# A minibinder for a LysM-like domain

The surface covered by this binder is a largely helical patch, where nonpolar side chains lie among charged and amide groups. It belongs to a LysM-like peptidoglycan-binding domain-containing protein from Gammaproteobacteria. All structures here are computed, and every gain or loss in binding is a model's estimate rather than a measurement.

Target sequence: HFSSVVDTPKVSPSETTQGNWQSYQVQTGKTLAQLFRDNNLPVNDVFAMAQVEGSDKPLSNLKAGQEVKIMLDAQGAVTALAIETPENTEVLFSRQNDGSYRREH

Starting binder, 79 residues: SDEIDELIEKAEDFVEKIASEEDDPNLEEIVEEFIDFLRAIASQMSKEKFIEKAIDDFGIIFPDENGYKEEFKKALKKN

The two are predicted to dock like this:
Amino acid sequence: HFSSVVDTPKVSPSETTQGNWQSYQVQTGKTLAQLFRDNNLPVNDVFAMAQVEGSDKPLSNLKAGQEVKIMLDAQGAVTALAIETPENTEVLFSRQNDGSYRREH
Amino acid sequence: SDEIDELIEKAEDFVEKIASEEDDPNLEEIVEEFIDFLRAIASQMSKEKFIEKAIDDFGIIFPDENGYKEEFKKALKKN
Repeated sequence: HFSSVVDTPKVSPSETTQGNWQSYQVQTGKTLAQLFRDNNLPVNDVFAMAQVEGSDKPLSNLKAGQEVKIMLDAQGAVTALAIETPENTEVLFSRQNDGSYRREH
Repeated sequence: SDEIDELIEKAEDFVEKIASEEDDPNLEEIVEEFIDFLRAIASQMSKEKFIEKAIDDFGIIFPDENGYKEEFKKALKKN
């Protein structure tokens, strides 16, 4: 398993706690739920994102070799998820204050 | 309610069979969370919408490489 923890270009005078992006690759025959479980991340977040996934189904259609970036807060909770589609567009989900998700693009 | 309860039982039987065949404890936990999720949303939608949602969410726990999604769909729509 590869860990790439510092590649976020941010310059901020803010005193707020910053999240950490972690990068994962989808393994052959694995789904996003299995990736979460294998990395001790809450599978319920996957189902919450699936509720706002949209008709193109980027979470259900993940292919081996696709990179999944997951943002964790200081407590290790998931706050965002990004993936690159086969069409070379980015799909981004953000966790809202009530624990639900919003698809940004 | 009895109809959606039957659908949840069919879904549980199907995914537990697959998880047992894979012999993977992580998959067994994912399957349990999937069924718990279906139970949590069961009162929020019609039977028809529930079936569509269950089929969509099935693709999140199992890859579609073995035809499992089509078999799951058949299992939920069979009387």

The binder's second and third helices supply most of the contacts, spanning the target's Thr31, Ala33, Arg37, Phe47, Gln51 and Lys57. Each change is made in the binder and compared with the working design, the best one so far.

## Phe37Leu

The binder's Phe37, in helix 2, rests against the target's Phe47 and Gln51. Leucine leaves the predicted hold on the target looser. It still meets Phe47 but no longer Gln51, suggesting that the ring's reach matters as well as its nonpolar character.

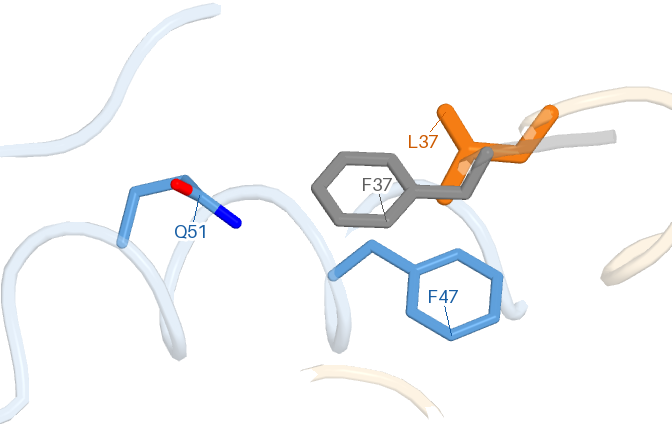
Phe37Leu beside target Phe47 and Gln51, with the old side chain gray, the new one orange and target residues blue. Dashes in these pictures mark polar contacts in a single prediction; the text follows the consensus of the predictions, so the two can differ.

## Glu29Gln/Phe34Lys

In helix 2, Glu29 forms a salt bridge with target Arg37, and Phe34 touches target Phe47. With the working design as the baseline, the pair sharply lowers predicted affinity. No reliable binding arrangement emerges. Removing an ion pair and putting a charge beside an aromatic ring could each contribute.

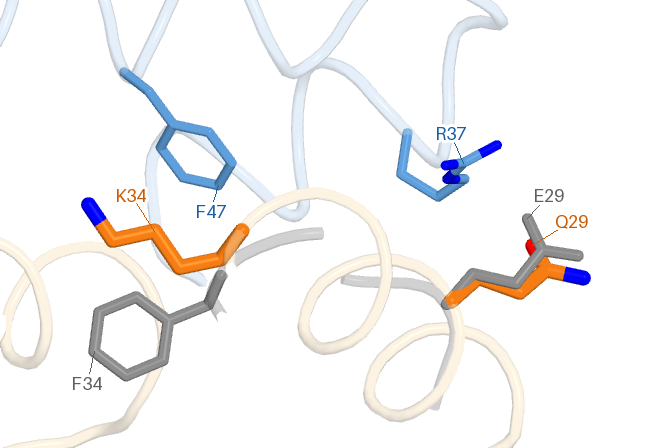
Glu29Gln/Phe34Lys with target Arg37 and Phe47.

## Glu29Asp

This change shortens the acid paired with target Arg37 by one carbon. Computed binding is essentially unaltered. Aspartate keeps the salt bridge and lies against the arginine, so either acid appears to serve. Glu29 stays.

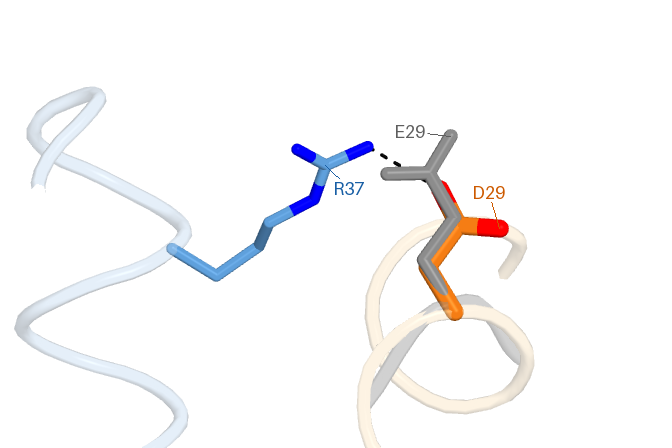
Glu29Asp with target Arg37.

## Glu33Phe/Phe37Ser

Binder Glu33, also in helix 2, touches target Phe47, while Phe37 spans that ring and Gln51. The modelled hold loosens. The new Phe33 reaches target Val43, Asn44 and Phe47, but Ser37 meets only Phe47. An added ring one turn away apparently cannot replace the original.

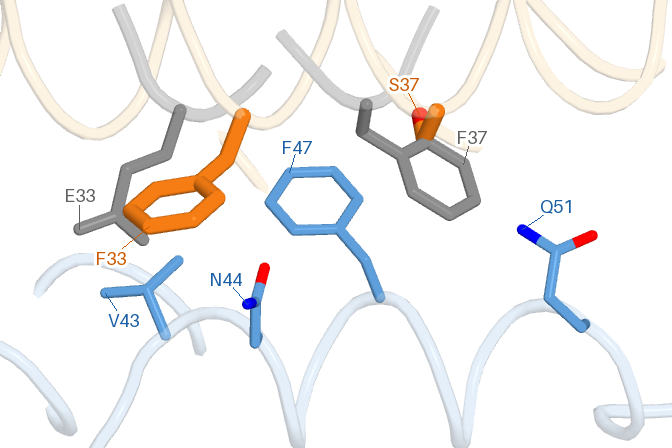
Glu33Phe/Phe37Ser with target Val43, Asn44, Phe47 and Gln51.

## Glu29Ser/Ile61Lys

Glu29 pairs with target Arg37, and Ile61, in helix 3, leans on target Phe47. Predicted affinity falls far below baseline, and the binder cannot be placed with confidence. The lost acid, the charge at a nonpolar contact, or both may be responsible.

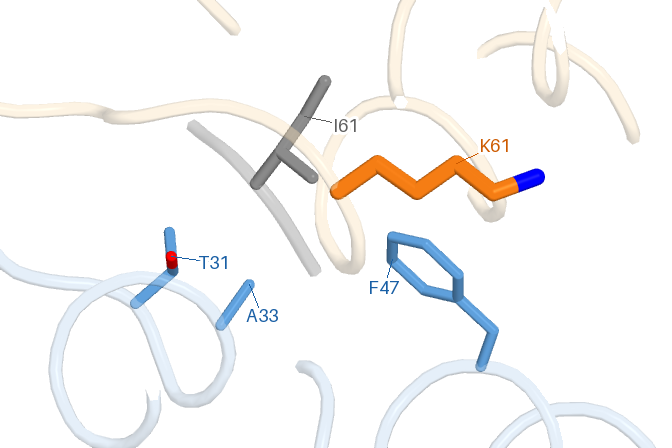
Ile61Lys with target Thr31, Ala33 and Phe47.

## Phe34Tyr/Phe62Val

Phe34 contacts target Phe47, whereas Phe62, in a loop, only grazes target Thr31. Computed binding is about the same. Tyr34 and Val62 reproduce those contacts, suggesting room for a hydroxyl at one site and little need for a ring at the other. Neither is kept.

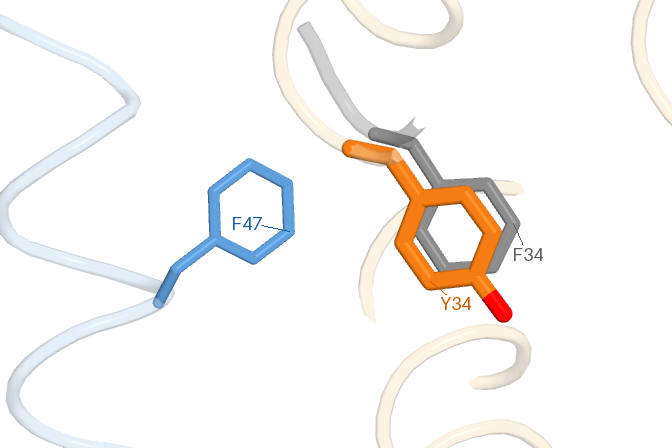
Phe34Tyr with target Phe47.

## Ile60Gln

Ile60, in helix 3, fits against the target's Ala33, Val46 and Ser60, and its backbone hydrogen-bonds to Thr31. Glutamine leaves the predicted hold looser. It retains the Thr31 bond and Val46 contact and adds a hydrogen bond to Ser60, but loses Ala33. A long, flexible amide may fit this site poorly.

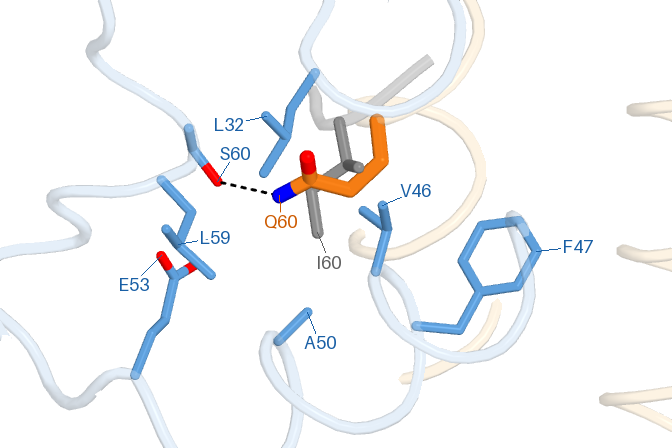
Ile60Gln with target Val46, Phe47, Leu59 and Ser60.

## Phe34Ser

Here the binder's Phe34 gives up the ring that touches target Phe47. Predicted affinity stays near baseline. Serine still contacts Phe47, and binder Asp57 now does too. The ring at position 34 seems dispensable, though the working design keeps it.

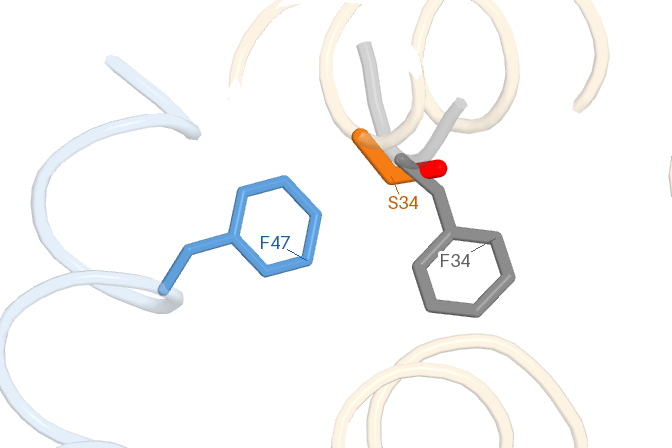
Phe34Ser with target Phe47.

## Ile61Glu/Pro63Ile

Ile61 lies on target Phe47, and the loop residue Pro63 on target Gly29 and Thr31. Computed binding is much weaker, with no dependable arrangement of the complex. Like lysine earlier, glutamate brings a charge to a nonpolar contact, although losing proline's rigidity could also matter.

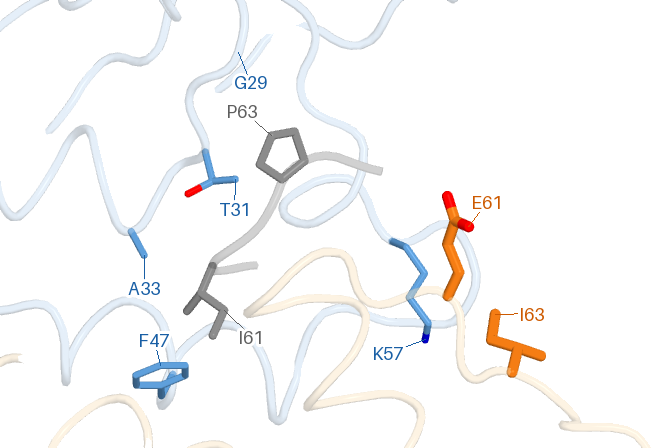
Ile61Glu/Pro63Ile, laid onto the working design's pose, with target Gly29, Thr31 and Phe47.

## Ile60Thr

This change returns to the isoleucine that touches target Ala33, Val46 and Ser60 and bonds to Thr31. The predicted hold becomes much tighter, and Thr60 enters the working design.

Threonine keeps the Thr31 bond and Val46 contact, and its backbone gains a hydrogen bond to the backbone of target Ala33. Elsewhere, binder Phe37 reaches target Ala48, and binder Lys53 bonds to the backbone of target Gln51. Threonine is branched like isoleucine but smaller, which may let the two backbones settle closer.

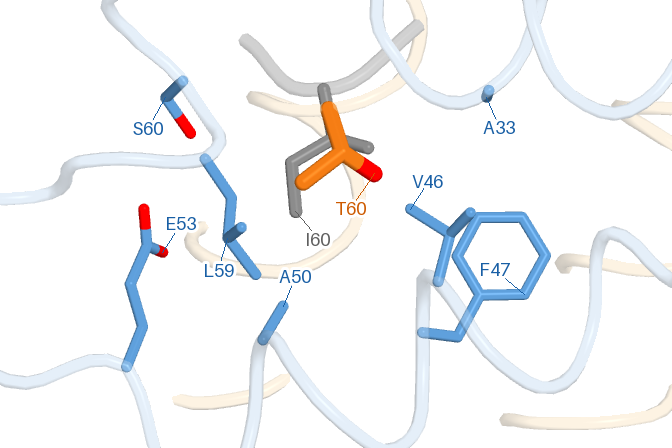
Ile60Thr with target Ala33, Val46, Phe47 and Ser60.

## Met45Tyr/Asp57Glu

Met45, in a loop, just brushes target Gln51. Asp57, in helix 3, now touches target Phe47 and hydrogen-bonds to Gln51. Together the changes raise predicted affinity, and both are carried forward. Tyr45 adds a hydrogen bond to Gln51, while Glu57 preserves the aspartate's contacts. The new bond is a plausible cause, but neither change is tested alone.

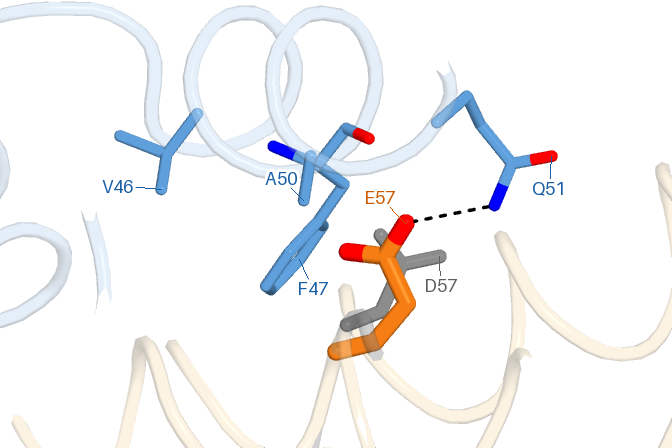
Asp57Glu with target Val46, Phe47, Ala50 and Gln51.

## Phe37Tyr/Ile61Val

Phe37 now covers target Phe47, Ala48 and Gln51. Ile61 touches Phe47 and bonds through its backbone to target Thr31. Computed binding is weaker. Val61 keeps both contacts, but Tyr37 loses Ala48. The hydroxyl may displace the ring, or the smaller valine may pack less fully.

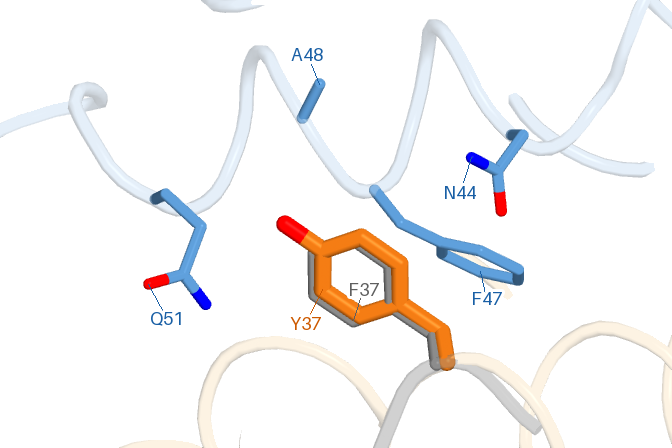
Phe37Tyr with target Asn44, Phe47, Ala48 and Gln51.

## Phe37Trp/Glu57Gln

Binder Phe37 and Glu57 both meet target Phe47 and Gln51, and Phe37 also touches Ala48. The modelled hold becomes far looser. Trp37 misses Ala48, Gln57 bonds to the backbone of Phe47 instead of to Gln51, and binder Lys53 loses its bond to Gln51. The larger ring may disturb this cluster, though the two effects cannot be separated.

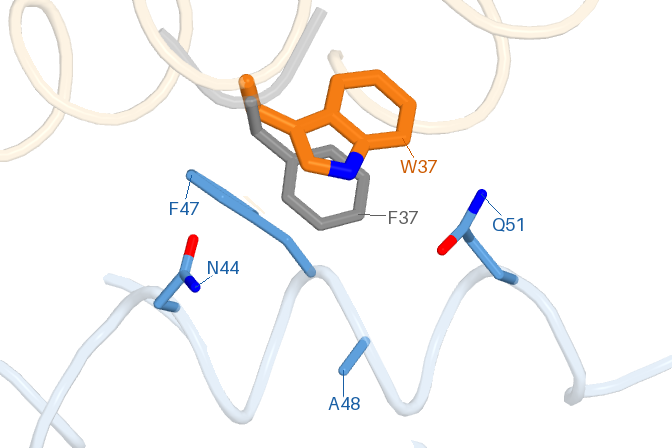
Phe37Trp with target Asn44, Phe47, Ala48 and Gln51.

## Phe37Tyr/Asp56Arg

Phe37 sits on target Phe47, Ala48 and Gln51, while Asp56, in helix 3, forms a salt bridge with target Lys57. Predicted affinity drops steeply from baseline. Tyr37 bonds to Gln51 but again loses Ala48. Arg56 bonds to the backbone of target Gly54, leaving Lys57 without that salt bridge and close to binder Lys69. The charge reversal probably adds to any cost of tyrosine.

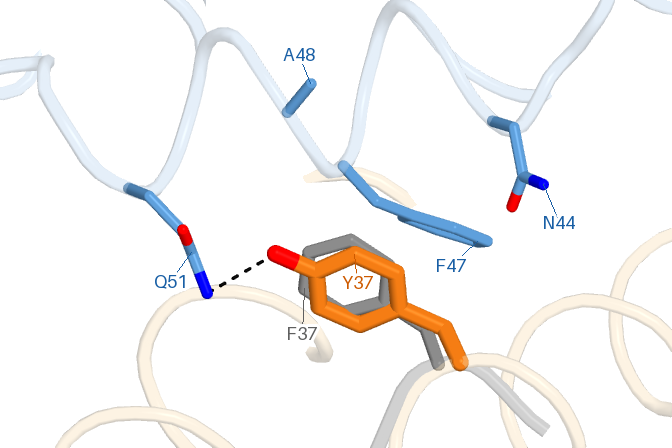
Phe37Tyr with target Asn44, Phe47, Ala48 and Gln51.

## Ile30Met/Thr60Ala

Ile30, in helix 2, nestles among target Ala33, Gln34, Arg37 and Val43. Thr60 touches target Val46 and makes backbone bonds to Thr31 and Ala33. Computed binding is much weaker, and the binder's placement is uncertain. Both changes remove a branched side chain, and either could spoil the fit.

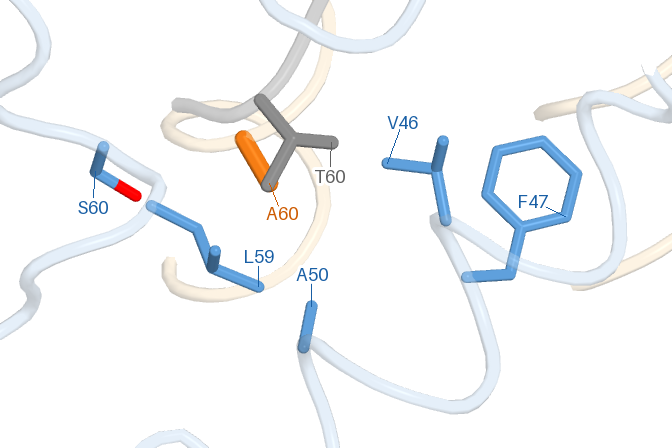
Thr60Ala with target Val46, Phe47, Ala50 and Ser60.

## Leu27Glu/Ile30Tyr

Leu27, in helix 2, skims target Gln34, beside Ile30's contacts with target Ala33, Gln34, Arg37 and Val43. The predicted hold is far looser, and no trustworthy complex results. Tyrosine may be too bulky for the site, although the added acid could share the cost.

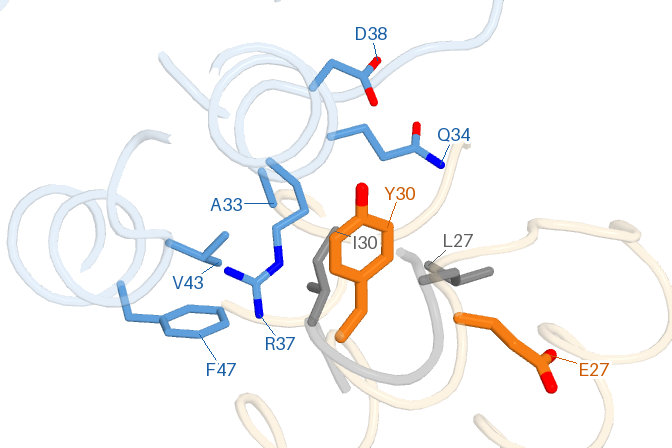
Leu27Glu/Ile30Tyr with target Ala33, Gln34, Arg37 and Val43.

## Glu57Ile/Gly59Leu

In helix 3, Glu57 touches target Phe47 and bonds to Gln51, while Gly59 has only marginal contact with target Ser60. The pair lifts predicted affinity above baseline, and both changes join the working design.

Ile57 stays against Phe47 without the hydrogen bond, and Leu59 remains peripheral. Binder Glu33, Ile41 and Ile61 gain contacts with target Val43, Gln51 and Ala33, respectively, while Ile30 leaves Val43. Isoleucine may suit the aromatic neighbor better than an acid does, and replacing glycine may steady the helix.

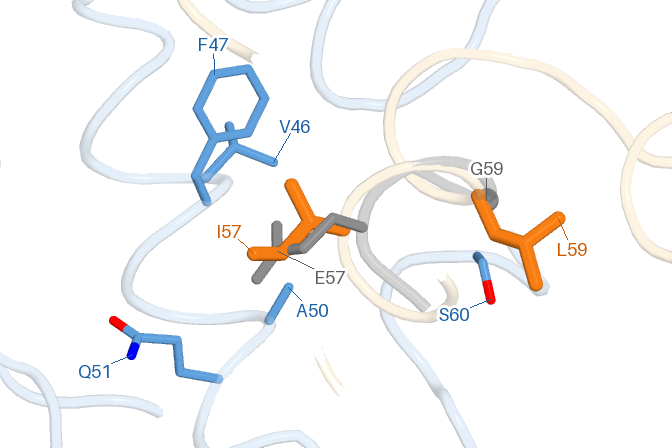
Glu57Ile/Gly59Leu with target Phe47, Gln51 and Ser60.

## Ile30Lys

Ile30 now rests on target Ala33, Gln34 and Arg37. Computed binding with lysine is much weaker. Lys30 keeps Ala33 and hydrogen-bonds to Gln34 but loses Arg37. A positive charge near that arginine probably costs more than the new bond returns.

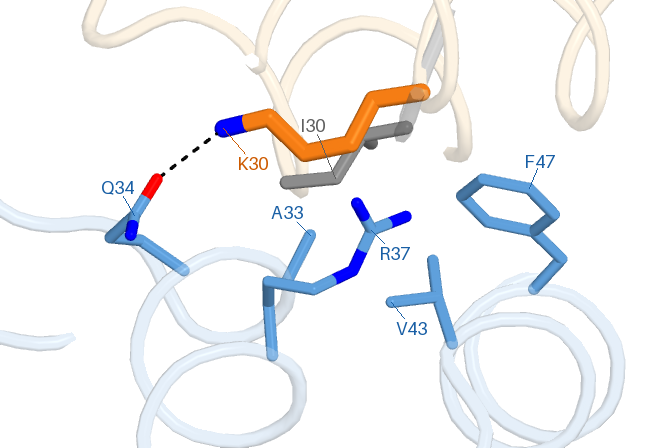
Ile30Lys with target Ala33, Gln34 and Arg37.

## Ile30Tyr/Phe62Asn

Ile30 touches target Ala33, Gln34 and Arg37, and Phe62 grazes target Thr31. The modelled hold loosens greatly. Tyr30 keeps all three contacts and adds target Val43, while Asn62 stays marginal. However, binder Asn26 parts from Arg37, and Ile61 loses its backbone bond to Thr31. The ring may wedge the surfaces apart, though asparagine could also alter the loop.

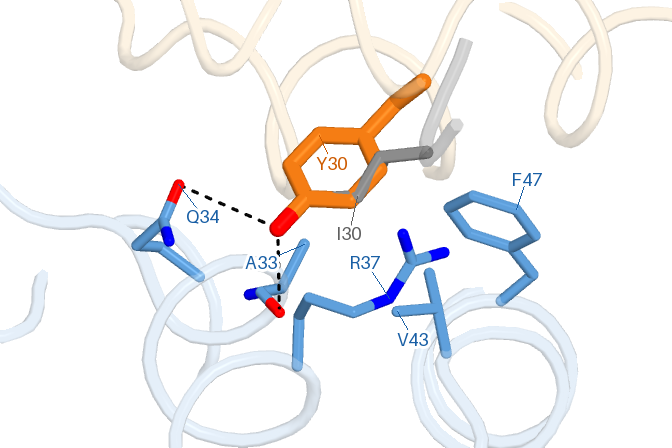
Ile30Tyr with target Ala33, Gln34, Arg37 and Val43.

## What the target wants from a binder

The best design carries Met45Tyr/Asp57Ile/Gly59Leu/Ile60Thr. It is predicted to bind far more tightly than the start, with a confidently modelled interface.

Final sequence: SDEIDELIEKAEDFVEKIASEEDDPNLEEIVEEFIDFLRAIASQYSKEKFIEKAIDIFLTIFPDENGYKEEFKKALKKN

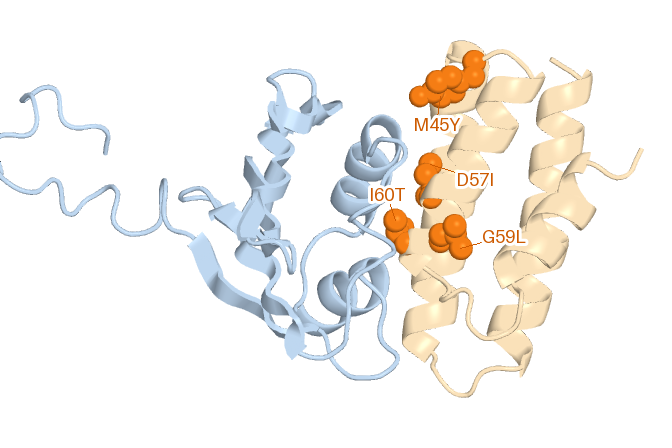
The final complex, with the target pale blue, the binder pale orange and side chains that differ from the start shown as orange spheres.

The predictions favor a nonpolar cluster around target Phe47, formed by the binder's Phe37, Ile57 and Ile61, and a compact isoleucine at binder position 30 against target Ala33, Gln34 and Arg37. Threonine at binder position 60, with backbone bonds to target Thr31 and Ala33, gives the clearest single gain. Tyr45, bonded to target Gln51, and Leu59 are favored only as members of pairs, as is Ile57.

At the edges, the predictions support keeping acids at binder positions 29 and 56, opposite target Arg37 and Lys57, though their removal is tested only alongside other changes. Binder position 34 accepts small or aromatic neutral residues.

The predictions argue against lysine at binder position 30, glutamine at 60 and leucine at 37. With less certainty, they also discourage charges at 34 or 61 and rings larger than the original side chains at 30 or 37. On this surface, an extra hydrogen bond appears worthwhile only if the surrounding fit survives.